Nanobody variants against a siderophore-interacting protein domain

The site on this target, a siderophore-interacting protein C-terminal domain-containing protein from Bacteroidota, mixes acidic and basic side chains with exposed nonpolar ones. A binder has to cover the greasy surface while giving nearby polar groups something in return for the water they lose. The binder here is a nanobody (VHH). All structures and binding effects are computed rather than measured, and they may be mistaken.

Target sequence: MVGPKEKRISIFEKIITKTATIANVRPWNSGNISEVDLHLPQVDFSKWNKTPVIKCRTSAMHYTDYTPSMWDNNEHICTLYIDTSHSGKGSEWVKEIKENDTLNYIHIDFENHYPVEDKQLVFLGDQTAIGHFCALQQLASTNAKINGYICFNNQQTAEGFTKNCPWLPLETLTGYEETNQKTAQLLEQLEDKENCIFYIVGYAKMVVSIRKYLKSQGIAGEQIKSKGFWH

Starting nanobody: QVQLVESGGGMVQPGGSLRLSCAASGFRMFRYFMSWVRRAPGKGPEWVSTIIAVLKIISYADSVKGRFTISRDNAKNTLYLQMNSLKPEDTALYYCARSVREPGLEEFDHWGQGTQVTVSS

Backbone model:
């Protein structure tokens, strides 16, 4: 039996990083997502009024950005939603961590994404966007109107999303081939396209394609908030 | 240790009111789905209402909308169910339940012991 992996941190990394604790790890029963709770006792979450980004050390000299959500400023706990469907440092890291492990991170920054009062919020993304959409939901008012879709690599993860994130009223898609067709259907169903904000997050080619389509349909640039998370 | 303790049940006439309480210990309920579930005699469990405070979401079963109100007191770490306009069909053992994800019988990870509500003339 191999003992615990040594997660030595260099002197350089000690200088540039801060410390958090893994408070819990919850793999989904269906699909390739794990939820990771972080305890961040030195962070003031009350200042989080845009979607946060935390740069986490996933192995020696490898850092991955995640969007924390579900944050509680009284207990200093937040949640990361981590895609485990691909080989990579983040996927490997989350399979090895356990409760009470130390996590090193560089900083917390912010994407210029936030909900806008009295507008329809349209979430368009893939499985890497779950945390981002949960953060937007948490920032939104109680009467916010949210719809959209989210793409998954496979049906098992799409089913896991429906069970694990029922508060996100998003239609599930498999793959990216139908994104522009589904966006067209959404636009036809909207009562007032000019009173919408579109959040497009995930696979960079998908983000570019959807943004181009929305602009071709007369959606103004200031109505579109986008970010490529990978590729 | 996570514990949920219900109280406030009793006998009441139709049209009356009761307020149930669920005291939580070992965790803070802000980030959790907190639910009321009831089990009537001879029937399976029925979801009644859910709150998840961090997302500002409250939901109710159709059978209780407009009559029941779920709420919480964060300082006391206590969940409440205000039940008005009670009917005989509301007679049940009422449980408080916690889940991290969606509210559902397979997803609740902790339950209270229940408090009995009996509505009869």
């Amino acid at each position: 039996m191999v003992g615990p992996k040594e997660k030595r941190i260099s002197i350089f990394e000690k200088i540039i990083t801060k410390t958090a604790t893994i408070a819990n790890v919850r793999p989904w029963n269906s699909g390739n997502i794990s939820e990771v709770d972080l305890h961040l006792p030195q962070v003031d979450f009350s200042k989080w009024n845009k979607t946060p980004v935390i740069k986490c050390r996933t192995s020696a000299m490898h850092y991955t950005d995640y969007t924390p959500s579900m944050w509680d400023n009284n207990e200093h706990i937040c949640t990361l939603y981590i895609d485990t469907s691909h080989s990579g440092k983040g996927s490997e890291w989350v399979k090895e961590i356990k409760e009470n492990d130390t996590l090193n991170y560089i900083h917390i920054d912010f994407e210029n994404h936030y909900p806008v009062e009295d507008k329809q919020l349209v979430f368009l993304g893939d499985q890497t966007a779950i945390g981002h959409f949960c953060a937007l939901q948490q920032l939104a008012s109680t009467n916010a109107k949210i719809n959209g879709y989210i793409c998954f690599n496979n049906q098992q993860t799409a089913e896991g999303f429906t069970k694990n994130c029922p508060w996100l009223p998003l239609e599930t898609l498999t793959g990216y081939e139908e994104t522009n067709q589904k966006t067209a259907q959404l636009l036809e169903q909207l009562e007032d396209k000019e009173n919408c904000i579109f959040y497009i997050v995930g696979y960079a080619k998908m983000v570019v394609s959807i943004r181009k389509y929305l602009k071709s349909q007369g959606i103004a640039g200031e109505q579109i908030k986008s970010k490529g998370f990978w590729h | 240790q996570v514990q949920l303790v219900e109280s406030g049940g009793g006998m009441v006439q139709p049209g009356g009111s009761l307020r149930l309480s669920c005291a939580a210990s070992g965790f803070r309920m802000f980030r959790y789905f907190m639910s009321w579930v009831r089990r009537a005699p001879g029937k399976g469990p029925e979801w009644v209402s859910t709150i998840i405070a961090v997302l500002k979401i409250i939901s109710y079963a159709d059978s209780v909308k407009g009559r029941f109100t779920i709420s919480r007191d964060n300082a006391k770490n206590t969940l409440y169910l205000q039940m008005n306009s009670l009917k005989p069909e509301d007679t049940a053992l009422y449980y408080c339940a916690r889940s991290v994800r969606e509210p559902g019988l397979e997803e609740f990870d902790h339950w209270g012991q229940g408090t009995q509500v009996t509505v009869s003339s």

Numbering runs sequentially along each chain, with no antibody scheme. At the start, the binder's CDR1 lies against target D37, D72 and their neighbors, CDR2 against target M70, Q138 and W167, and CDR3 against target R26, E35 and N164. Each design is compared with the reference, the best design so far, which is initially the starting nanobody.

The R31→K + V100→G design's predicted affinity for the target decreases. In the reference, binder R31 forms a salt bridge with target D37 and hydrogen-bonds to target T79 and the M70 backbone, while binder V100 rests against target R26. Lysine keeps the charge but lacks arginine's broad hydrogen-bonding group, and glycine has no side chain. The variant cannot be placed reliably, and either edit could be responsible.

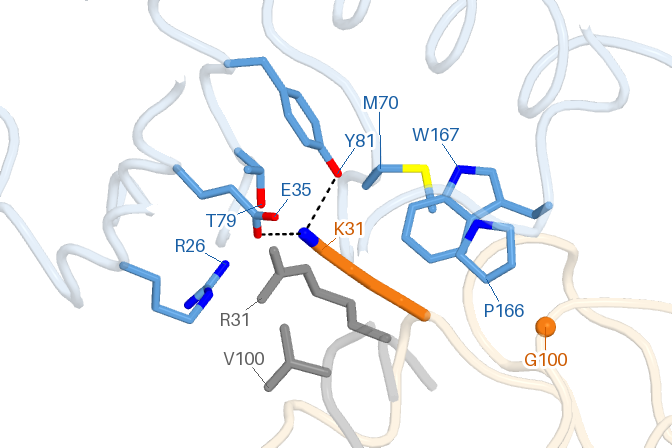
R31→K + V100→G, with old side chains in gray, new ones in orange, and target residues including R26, M70 and T79 in blue. Throughout, dashed lines are the polar contacts of just the one model drawn; the text follows the consensus of the predictions, so the two can differ.

Think of R101→N as a predicted downgrade to binding. This CDR3 arginine pairs with target E35 and hydrogen-bonds to target N164 and the backbone of R26 and P27. Asparagine is neutral and probably too short to span these partners, though the variant's own contacts are uncertain.

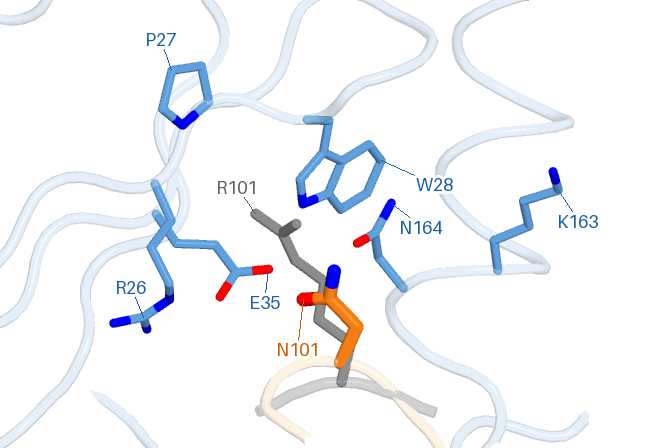
R101→N laid onto the reference pose, near target R26, E35 and N164.

F30→R + L55→V on the binder sends predicted binding down against the reference. Binder F30 lies against target D72, and binder L55 sits among target M70, Q137, Q138 and W167. Arginine might seem suited to an acidic loop, while valine shortens a nonpolar contact. Their effects cannot be separated, and no dependable pose emerges.

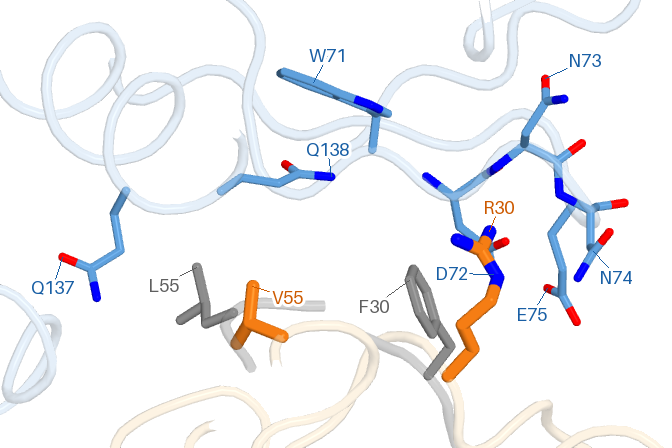
F30→R + L55→V laid onto the reference pose, near target D72, Q137 and Q138.

The computed effect of F33→N + R101→K is unfavorable for binding. Asparagine removes the binder ring that meets target W167, and lysine offers fewer hydrogen bonds than arginine around target E35 and N164. Both are plausible costs, but the modelled complex is too uncertain to confirm either.

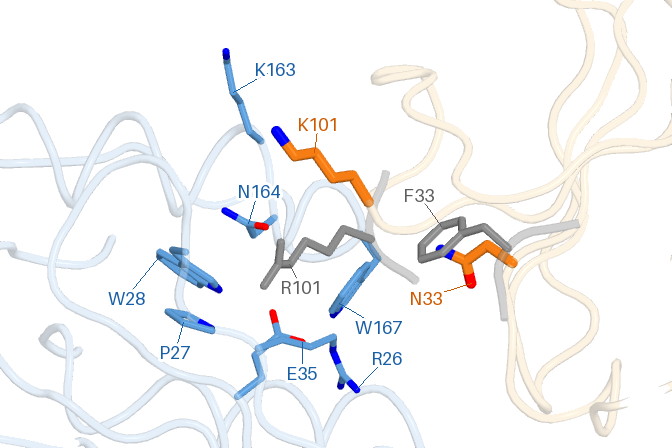
F33→N + R101→K laid onto the reference pose, near target E35, N164 and W167.

Where R31→Y is made, the binder's predicted affinity slips. Tyrosine can pack and hydrogen-bond, but it cannot replace the salt bridge to target D37. Its placement is unresolved, yet this lone edit suggests that bulk does not substitute for arginine's chemistry.

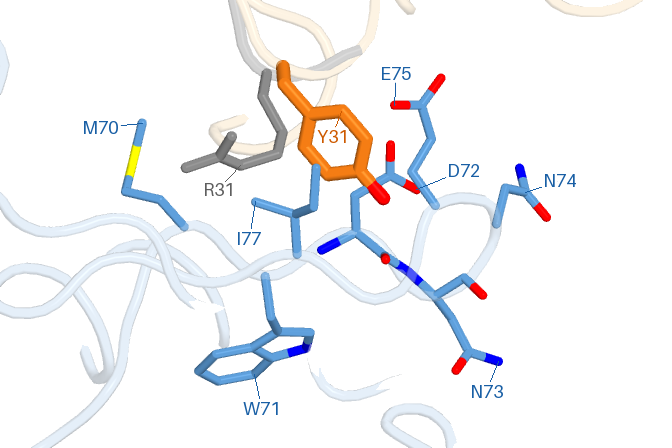
R31→Y laid onto the reference pose, near target M70, D72 and I77.

The V54→L design's modelled affinity decreases. Binder V54 in CDR2 fits against target M70 and Q138. Leucine is also nonpolar but is longer and branches farther out, so it may crowd this spot. There is no trustworthy pose to check that against.

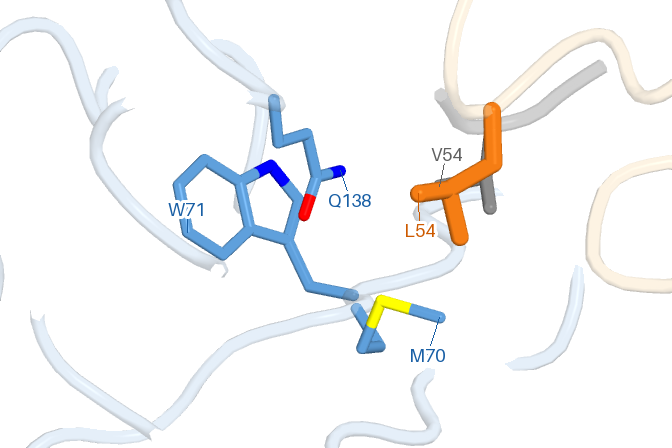
V54→L with target M70, W71 and Q138.

Think of R31→L + L55→Y as an expected downgrade. Leucine takes away the charged partner of target D37, and tyrosine brings a ring and a hydroxyl to the position facing target M70 and W167. How this variant sits is unclear, and the pairing gives no verdict on tyrosine alone.

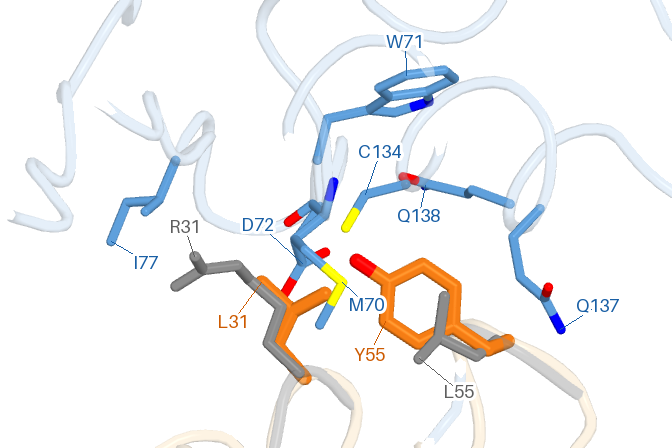
R31→L + L55→Y laid onto the reference pose, near target M70, I77 and Q138.

R31→F + F33→M on the binder brings computed binding down. Phenylalanine cannot make arginine's polar bonds to target D37 and T79, and methionine puts a flexible chain where a flat ring met target W167. With the new geometry in doubt, the loss cannot be assigned to either edit.

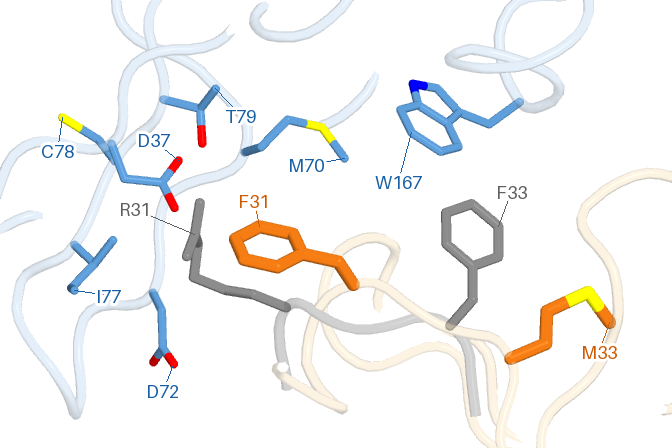
R31→F + F33→M with target D37, T79 and W167.

The predicted effect of V100→W is strongly favorable for binding. Both residues at this CDR3 position lie against R26, on a target strand, but the indole offers a much broader face, of a kind that suits arginine's flat, charged end. That probably outweighs the contacts lost between binder L55 and target Q138 and between binder I57 and target W167. This design becomes the reference.

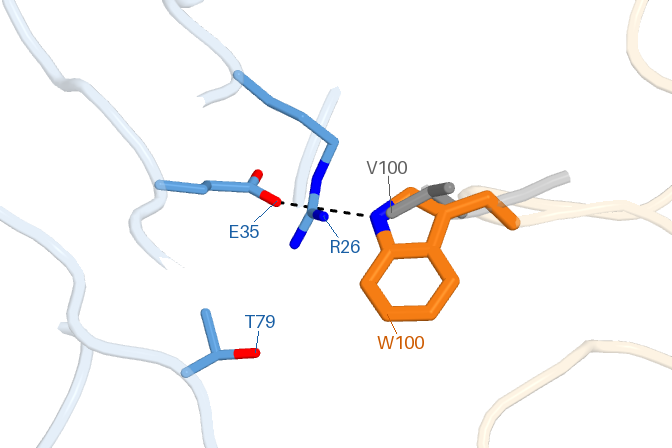
V100→W with target R26, E35 and T79.

Where R28→S + L55→F is made, predicted affinity climbs. Binder S28 keeps the contact with target E75 and adds a hydrogen bond to target D72. Binder L55 touches target M70 and W167 in the reference, whereas F55 also reaches C134, Q137 and Q138 on a target helix, suggesting a fuller fit. Binder F33 gains contact with target P166 and binder I52 with target W167, while binder R31 trades its hydrogen bond to the target M70 backbone for packing. Neither edit is isolated, and both carry forward into the new reference.

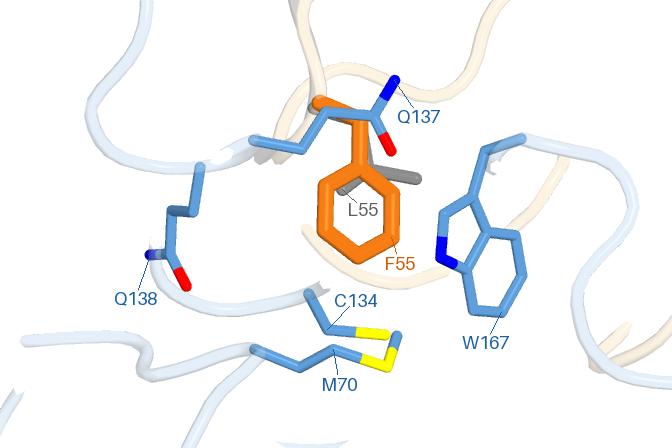
L55→F with target M70, C134, Q137, Q138 and W167.

The R31→Q design's predicted affinity decreases sharply. Glutamine touches target M70 and hydrogen-bonds to its backbone, but gives up the target D37 salt bridge, the T79 hydrogen bond and the packing against D72 and I77. Binder W100 also loses contacts it has in the reference with target E35 and M70. A shorter, neutral donor seems unable to serve this acidic patch.

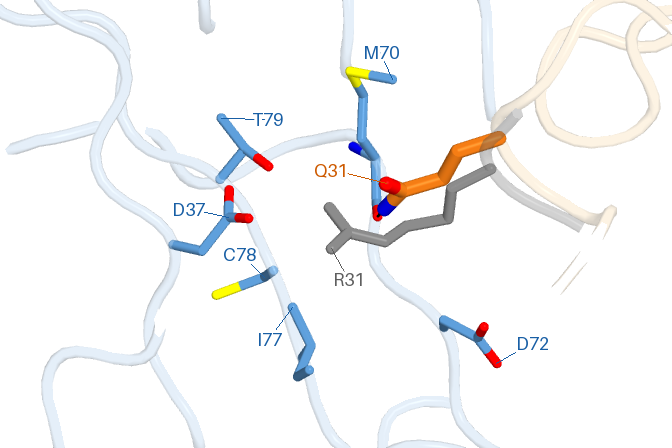
R31→Q with target D37, M70, I77 and T79.

Think of F33→I + F55→D as a large predicted downgrade. Both binder rings formerly met target W167. Now binder I33 only grazes target P166, and binder D55 has just a faint contact with target T142. The whole binder shifts, and its K56 loses a hydrogen bond to the target Q138 backbone. A carboxylate is likely a poor match for the largely nonpolar surface that F55 covered, though the isoleucine may share the blame.

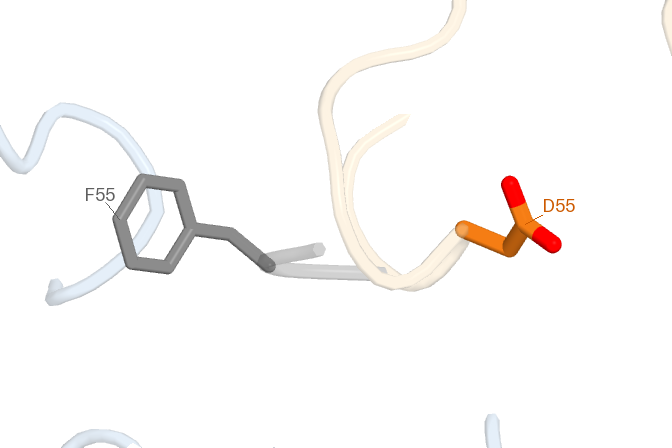
F55→D, with the old binder laid onto the new pose and no target residue close enough to draw.

E102→Q on the binder moves predicted binding up. The CDR3 glutamate only brushes target K163 and P166, whereas glutamine settles against P166 and hydrogen-bonds to the backbone of target T162 and K163. The two side chains are nearly the same size, so the likely reason is that an amide can donate hydrogen bonds to backbone carbonyls and a carboxylate cannot. Q102 joins the reference.

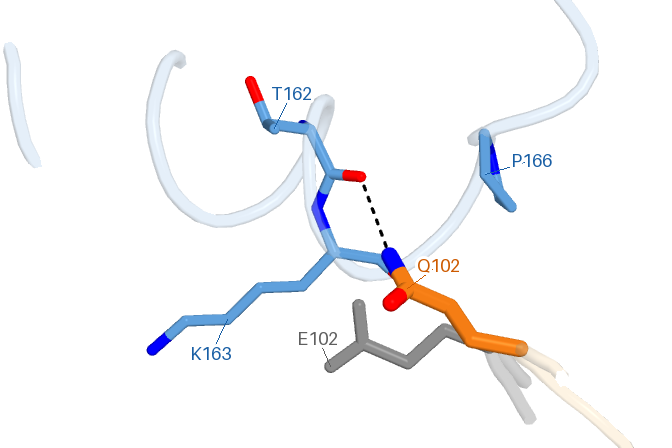
E102→Q with target T162, K163 and P166.

The modelled effect of W100→V is strongly unfavorable for binding. Tryptophan covers target R26 and M70, while valine holds no lasting contact. Binder Q102 also loses its hydrogen bonds to the target backbone, which suggests that the large ring helps seat the neighboring part of CDR3.

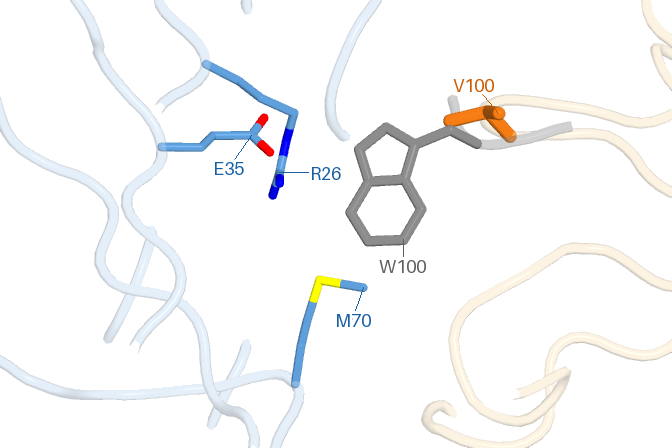
W100→V with target R26, E35 and M70.

Where R31→G is made, predicted affinity falls steeply. The contacts with target D37, D72, I77 and T79 vanish, leaving a glancing touch on M70. Binder W100 parts from target M70 and binder Q102 loses its hydrogen bonds, so the arginine may support the interface beyond its own loop. A new contact between binder F30 and target W71 does not compensate.

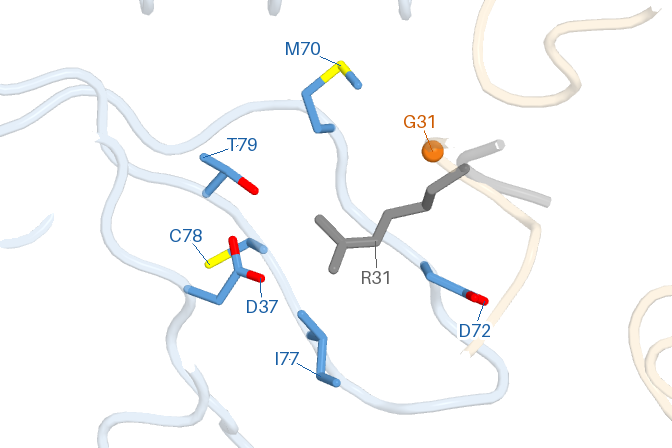
R31→G with target D37, M70, D72 and T79.

The F30→H design's computed affinity decreases. Both rings lie against target D72, so the contacts do not explain the difference.

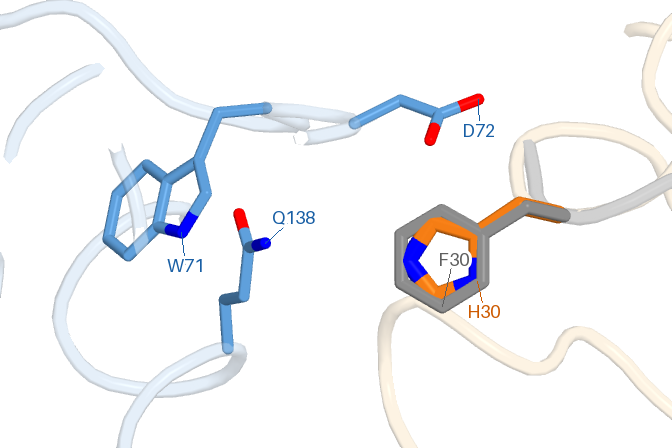
F30→H with target W71, D72 and Q138.

Think of R31→H as a predicted downgrade. Histidine stays against target M70 and D72 and hydrogen-bonds to the M70 backbone, but misses D37, I77 and T79. Binder K56 and I58 gain hydrogen bonds to target N143, while binder R101 loses its bond to target N164. Short and mostly uncharged, histidine appears to replace only part of what arginine supplies.

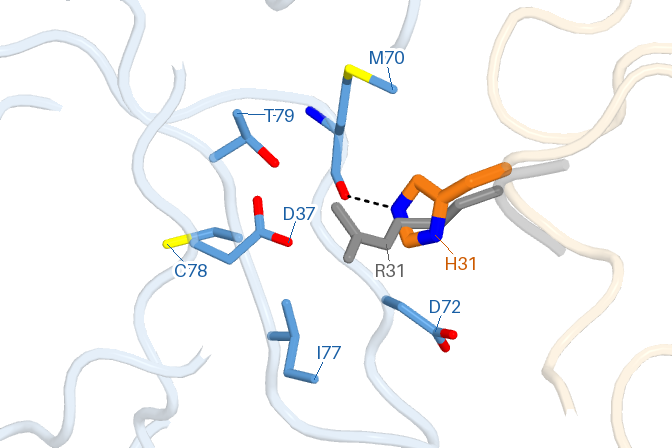
R31→H with target D37, M70, D72 and T79.

The best design overall carries R28→S + L55→F + V100→W + E102→Q. It is predicted to bind far better than the start, and its interface is modelled with confidence.

Final sequence: QVQLVESGGGMVQPGGSLRLSCAASGFSMFRYFMSWVRRAPGKGPEWVSTIIAVFKIISYADSVKGRFTISRDNAKNTLYLQMNSLKPEDTALYYCARSWRQPGLEEFDHWGQGTQVTVSS

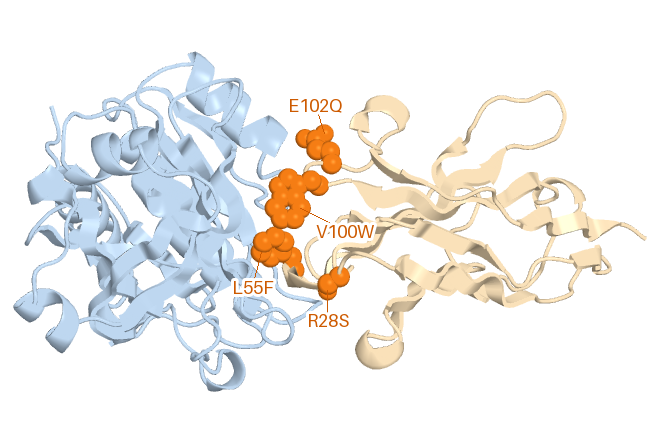
The final complex, with the target in pale blue, the binder in pale orange and the side chains that differ from the start as orange spheres.

The predictions favor a binder that combines broad aromatic contacts with well-placed polar groups. In CDR1 they favor arginine at position 31, which reaches target D37 and T79 and outperforms tyrosine, glutamine, glycine and histidine despite the like charge of target R26 nearby. Phenylalanine is preferred to histidine at binder position 30. In CDR3 they favor tryptophan at 100 over target R26 and M70, arginine at 101 beside target E35, and a neutral amide at 102 for the target backbone at T162 and K163.

Around target W167, the predictions favor phenylalanine at binder positions 33 and 55, although this evidence, like that for binder S28, comes only from paired edits. They argue against shortening or neutralizing binder R31 or R101, shrinking W100, lengthening V54 to leucine, and placing an acid at position 102 or, less certainly, at 55.